The starting design was a 72-residue helical minibinder that lay against the bacterial antitoxin HicB, using its first and third helices.

Target sequence: MKELKYKNYRGSIEYSEEDKCLFGEVQDVPALILYEGQTLEELEADFRDAIDDYLELCAEKHYTPERPEAVVA

Starting design: SEEARAIRKALKRMARELLAILYYIDEGKIRISPSTLSSLISRVERIARKVEGSAIAQRILESLRERLARLQ

Structure prediction before any mutation:
């Protein structure tokens, strides 16, 4: 099973029969960041957009975004 | 359908913001009025009902319920 990676975030790749699309969830963050697409290309684009939106929200609200690499210098 | 996809897109964006807000309230980092929080929660739930057969919508509702239980 492959995973998506962007700016040190990892995301799952799943398929939803109910929604008839690929979808996934960003791993290792407290926020729920979902993305979907009809193709793998669309899925990856939505994954990157969702992360960028999350980071922009955090910056705007002065939240500290959770990052999977928090323990690594 | 395209209509359901558009609804899910709006839902995902609203849920992302709401769940981040709930996380920071639980951490004691921010405060918002109870009426504002209640309005946000109601909007998310109302929109999710429009796609209630969706696995994506159910994942969002499940996460929302979990976070609200922690704030009790």
């Amino acid at each position: 099973m492959k995973e998506l990676k962007y700016k040190n975030y990892r995301g799952s790749i799943e398929y939803s029969e109910e929604d008839k699309c690929l979808f996934g969830e960003v791993q290792d963050v407290p926020a729920l960041i979902l993305y979907e697409g009809q193709t793998l290309e669309e899925l990856e684009a939505d994954f990157r957009d969702a992360i960028d939106d999350y980071l922009e929200l955090c910056a705007e609200k002065h939240y500290t975004p959770e990052r999977p690499e928090a323990v690594v210098a | 359908s395209e209509e359901a996809r558009a609804i899910r897109k709006a839902l995902k964006r609203m849920a992302r913001e709401l769940l981040a807000i709930l996380y920071y309230i639980d951490e004691g980092k921010i405060r918002i009025s109870p009426s504002t929080l209640s309005s946000l929660i109601s909007r998310v739930e109302r929109i999710a009902r429009k796609v209630e057969g969706s696995a994506i919508a159910q994942r969002i509702l499940e996460s929302l319920r979990e976070r609200l239980a922690r704030l009790q």

All structures and binding effects were predicted in silico, and none was measured.

On binder helix 1, Arg8, Lys12, Arg13 and Arg16 formed salt bridges with the target's acidic Asp19, Glu36, Asp46 and Asp53. Farther along, binder Leu19, Tyr23 and Tyr24 met target Leu32, Pro30 and Tyr63, respectively. Helix 3 rested on the target's strands, and its first residues hydrogen-bonded to target Asp19. All edits below were made in the binder.

In trial 1, Ala55Glu left predicted binding about the same and was not kept. At the start of helix 3, glutamate preserved the backbone hydrogen bond to target Asp19, hydrogen-bonded to Ser16 and touched Phe23. It also lay near the target's Glu18, where charge repulsion may have offset these gains.

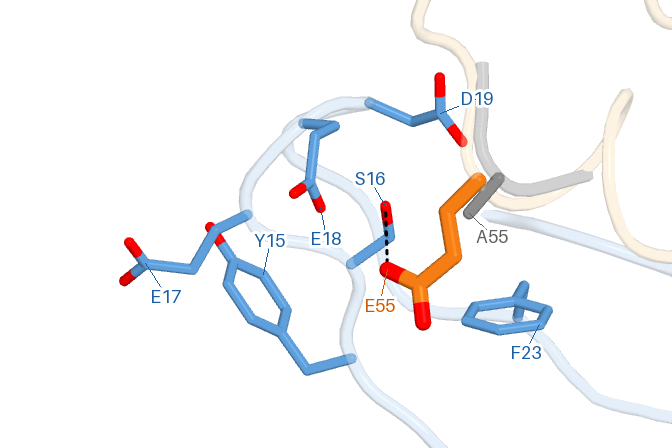
Ala55Glu beside target Ser16, Glu18, Asp19 and Phe23, with the old side chain gray, the new one orange and target residues blue. Throughout, dashed lines are the polar contacts of just the one model drawn; only those that persist from model to model count as bonds in the text.

Trial 2, Arg8Trp, was predicted to bind far worse. The helix 1 arginine had bridged target Asp19 and Glu36, which a bulky, neutral indole cannot do. The variant could not be placed reliably, so its own contacts were unknown.

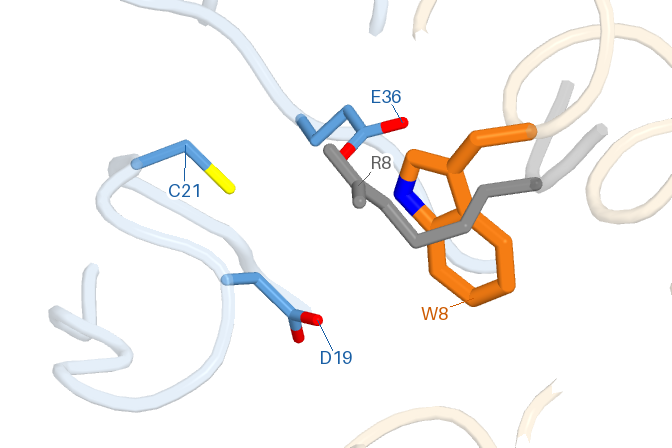
Arg8Trp, laid onto the earlier design's pose, with target Asp19, Cys21 and Glu36.

Lys12Arg, in trial 3, made no clear difference to predicted binding. Arginine retained the lysine's salt bridges to target Glu36 and Asp46, and added a hydrogen bond to the Leu34 backbone and contact with Tyr35. The extra contacts brought no evident benefit, and lysine stayed.

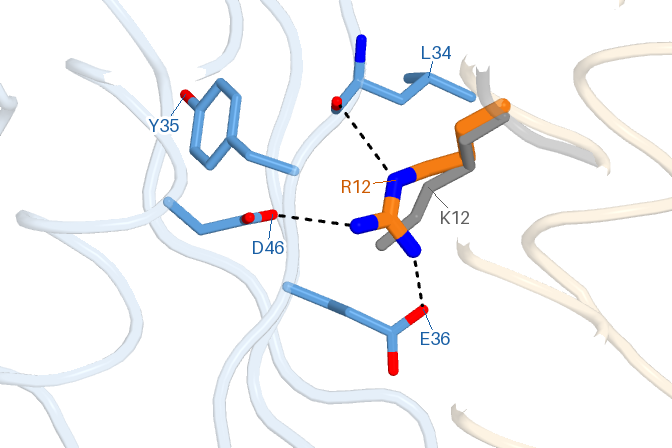
Lys12Arg with target Leu34, Tyr35, Glu36 and Asp46.

With Arg8Met in trial 4, the design was predicted to bind worse. Its position on the target was again uncertain. Methionine is long and flexible but uncharged, which suggested that shape alone could not replace arginine's pairing with target Asp19 and Glu36.

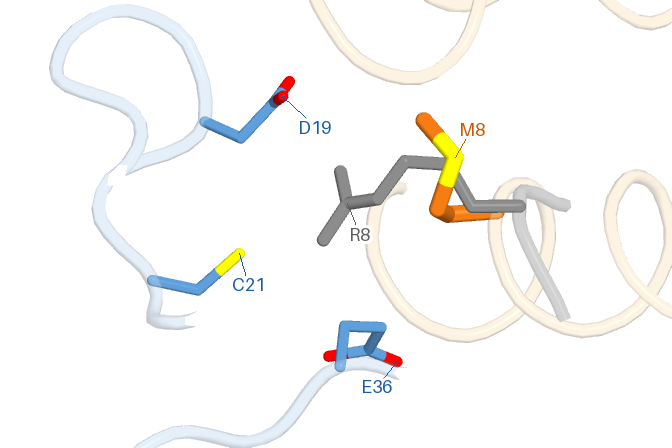
Arg8Met with target Asp19, Cys21 and Glu36.

Trial 5 introduced Arg59Lys and was predicted to bind worse. From helix 3, arginine had paired with target Glu25 while lying across Leu32 and Leu34. Lysine paired with target Glu14 instead and left both leucines, so the position appeared to need arginine's reach and broad, flat end as well as its charge.

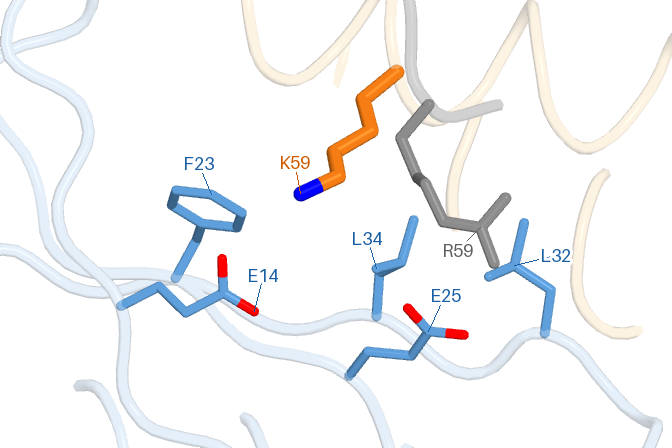
Arg59Lys with target Glu14, Phe23, Glu25, Leu32 and Leu34.

Predicted binding was essentially unchanged by Ile21Val in trial 6, and the edit was dropped. Both side chains only grazed target Tyr63 from helix 1, so removing a methyl group probably mattered little.

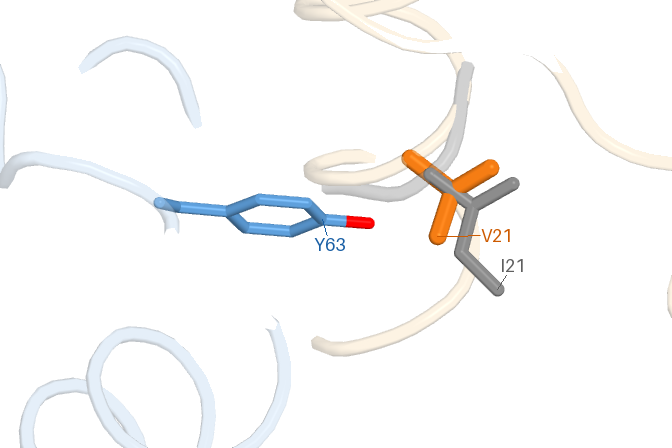
Ile21Val near target Tyr63.

In trial 7, Tyr24Arg was predicted to bind about as well as the starting design, which remained the running best. Arginine gave up the tyrosine's hydrogen bond to the backbone of target Thr64 but still lay against Tyr63. A guanidinium group can stack on an aromatic ring, and may have preserved the contact that mattered.

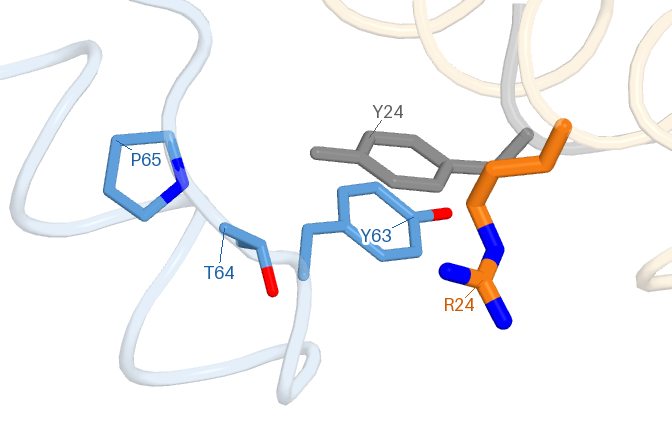
Tyr24Arg with target Tyr63, Thr64 and Pro65.

Trial 8, Leu19Tyr, was predicted to bind better and became the running best. On helix 1, leucine had reached only target Leu32, whereas tyrosine spread over Pro30, Ala31 and Leu32. Binder Leu64 also met that leucine, although binder Arg59 left it and Arg67 lost a hydrogen bond to the target's Pro30 backbone. Fuller coverage of this nonpolar loop by the ring was the likely source of the gain.

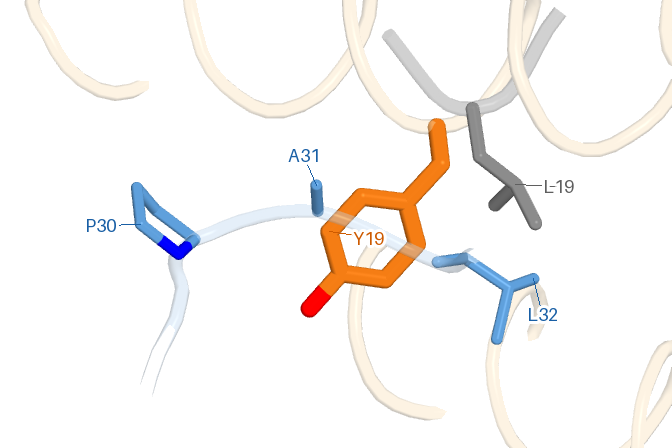
Leu19Tyr with target Pro30, Ala31 and Leu32.

Added to the Tyr19 design in trial 9, Ala55Glu was predicted to bind worse. Alanine had rested against target Glu18. Glutamate again reached target Ser16 and Phe23, and now hydrogen-bonded through the backbone to Glu18 as well as Asp19. These contacts did not explain the loss, though an acid beside an acidic loop may have been unfavorable.

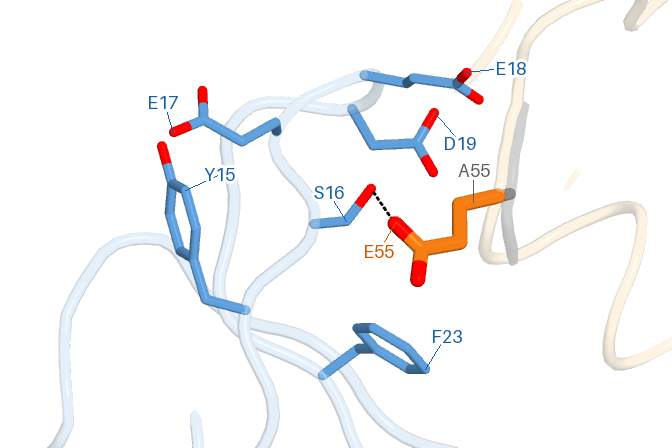
Ala55Glu with target Ser16, Glu18, Asp19 and Phe23.

The Tyr24Lys variant of trial 10 was predicted to bind worse than the running best. Tyrosine had leaned on target Tyr63, but lysine made no lasting contact. Together with the tolerated arginine, this suggested that the position needed a flat group against the target's ring.

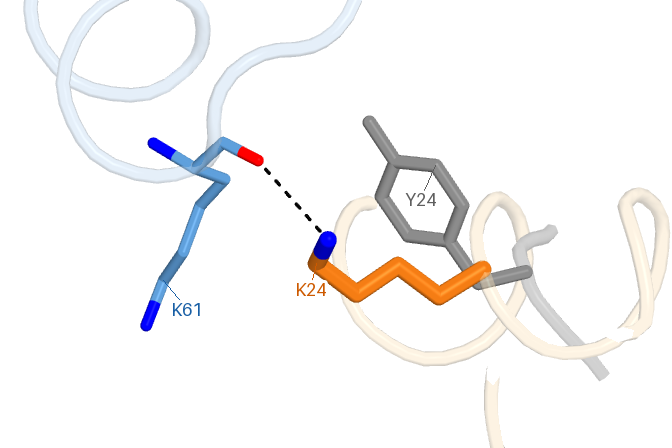
Tyr24Lys near target Lys61, with the old binder laid onto the new pose.

Trial 11 tested Arg8Lys, which was also predicted to bind worse. Lysine held the salt bridge to target Glu36 but lost Asp19, and binder Tyr19 came away from target Pro30 and Ala31. Since all three replacements fared poorly, spanning both acids seemed to require arginine's forked guanidinium.

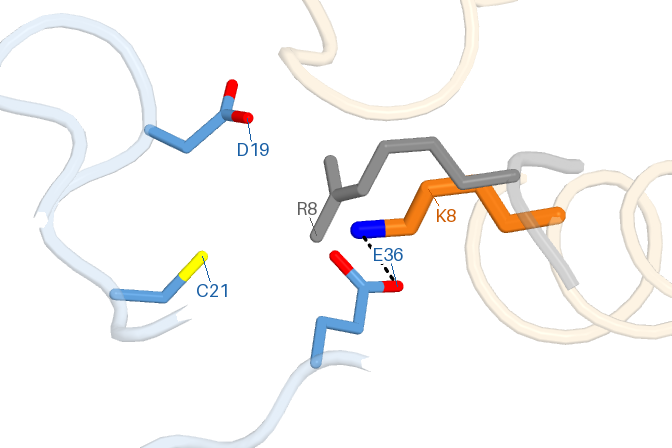
Arg8Lys with target Asp19, Cys21 and Glu36.

In trial 12, Lys12Ala was predicted to bind far better, and it joined Leu19Tyr in the running best. Alanine surrendered the salt bridges to target Glu36 and Asp46 and only brushed Leu34. Its neighbors, however, gained contacts: binder Lys9 took over Asp46, Arg8 pressed against Glu36 and Arg13 against Asp53. Removing a long side chain may have let helix 1 settle more snugly, while other basic residues satisfied the acids.

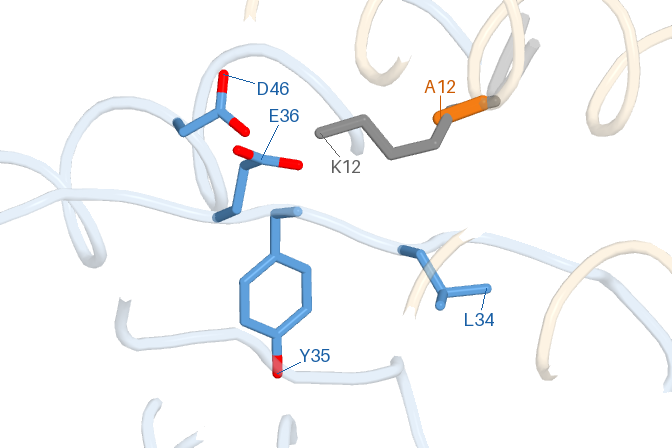
Lys12Ala with target Leu34, Tyr35, Glu36 and Asp46.

Tyr23Arg was predicted to bind worse in trial 13. The helix 1 tyrosine had covered target Pro30 and Glu66, whereas arginine kept only a salt bridge to Glu66. Binder Ser63 and Arg67 gained polar contacts with target Glu25, but binder Tyr19 lost Leu32, and Arg16 lost Ile33 and Ala50. The new polar pairs apparently did not repay the lost nonpolar packing.

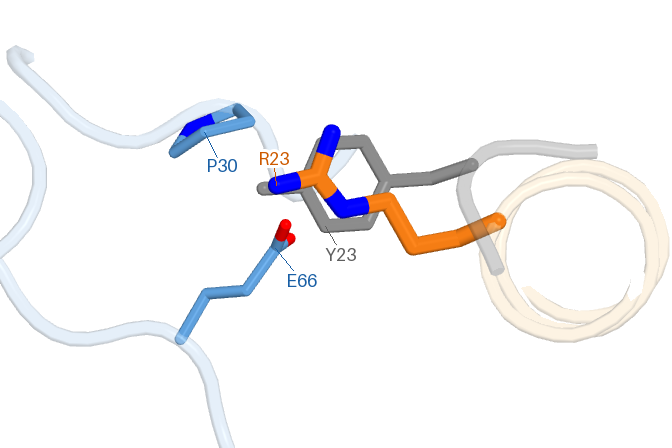
Tyr23Arg with target Pro30 and Glu66.

For trial 14, Ala55Glu was added to the design carrying Ala12 and Tyr19, and predicted binding stayed about level. Glutamate once more hydrogen-bonded to target Ser16 while keeping alanine's contacts with Glu18 and Asp19. That added bond had not produced an improvement in any background, and alanine was retained.

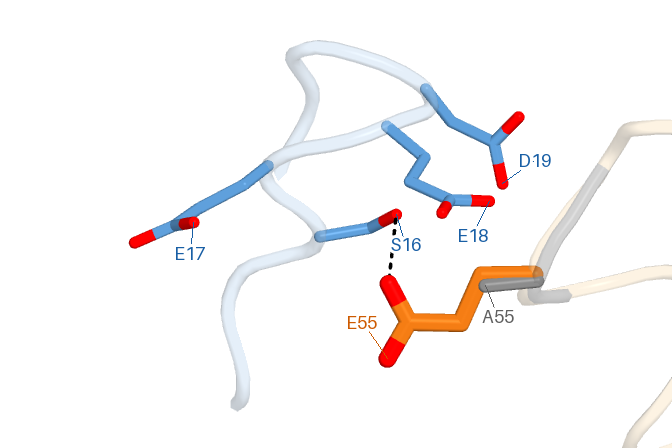
Ala55Glu with target Ser16, Glu17, Glu18 and Asp19.

Trial 15, Ala12Phe, was predicted to bind worse. The ring touched target Leu34, Tyr35 and Glu36, but binder Arg8, Arg13 and Arg16 lost packing against target Glu36, Asp53 and Ala50, respectively. With alanine preferred to lysine and phenylalanine, and arginine no better than lysine, bulk here seemed to hinder the fit of neighboring residues.

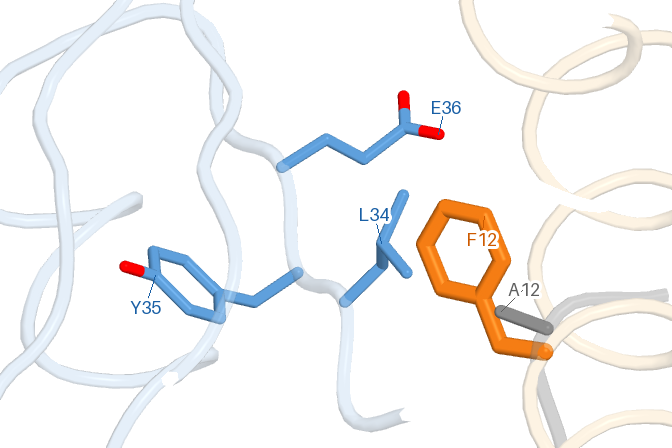
Ala12Phe with target Leu34, Tyr35 and Glu36.

With Arg16Val in trial 16, the binder was predicted to bind far worse. From the middle of helix 1, arginine had lain along target Ile33, Ala50 and Tyr54 and formed a salt bridge with Asp53. The variant gave no dependable binding geometry, but valine was presumably too short to supply that packing and had no charge to offer.

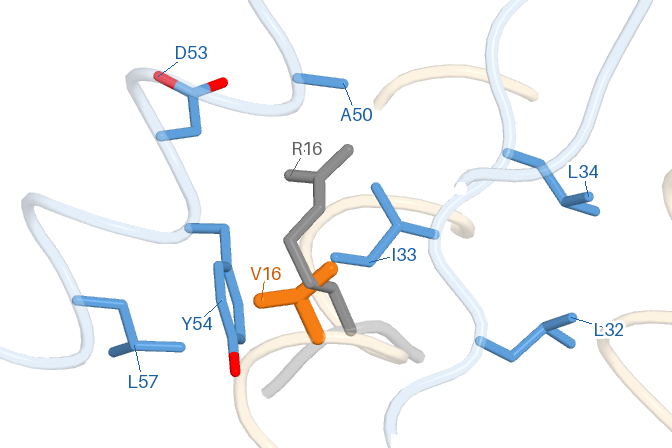
Arg16Val with target Ile33, Ala50, Asp53 and Tyr54.

The best design overall carried Lys12Ala and Leu19Tyr. It was predicted to bind far better than the starting design, through a confidently modelled interface.

Final design: SEEARAIRKALARMARELYAILYYIDEGKIRISPSTLSSLISRVERIARKVEGSAIAQRILESLRERLARLQ

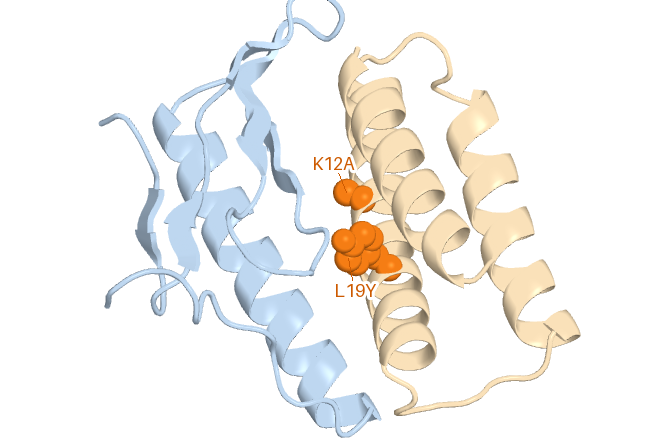
The final complex, with the target pale blue, the binder pale orange and the side chains that differ from the start as orange spheres.

Taken together, the predictions favored arginine at three binder positions: 8, spanning target Asp19 and Glu36; 16, pairing with Asp53 beside Ile33, Ala50 and Tyr54; and 59, reaching Glu25 across Leu34. They favored tyrosine at binder positions 19 and 23, over the target's Pro30–Leu32 loop, and a flat side chain, tyrosine or arginine, at 24 against target Tyr63. Binder position 12 did best with a small residue, leaving target Glu36 and Asp46 to its neighbors. The predictions disfavored bulk at 12, neutral replacements at 8 and 16, lysine at 8, 24 or 59, and arginine at 23. Glutamate at 55, beside the target's acidic loop, offered no predicted advantage over alanine.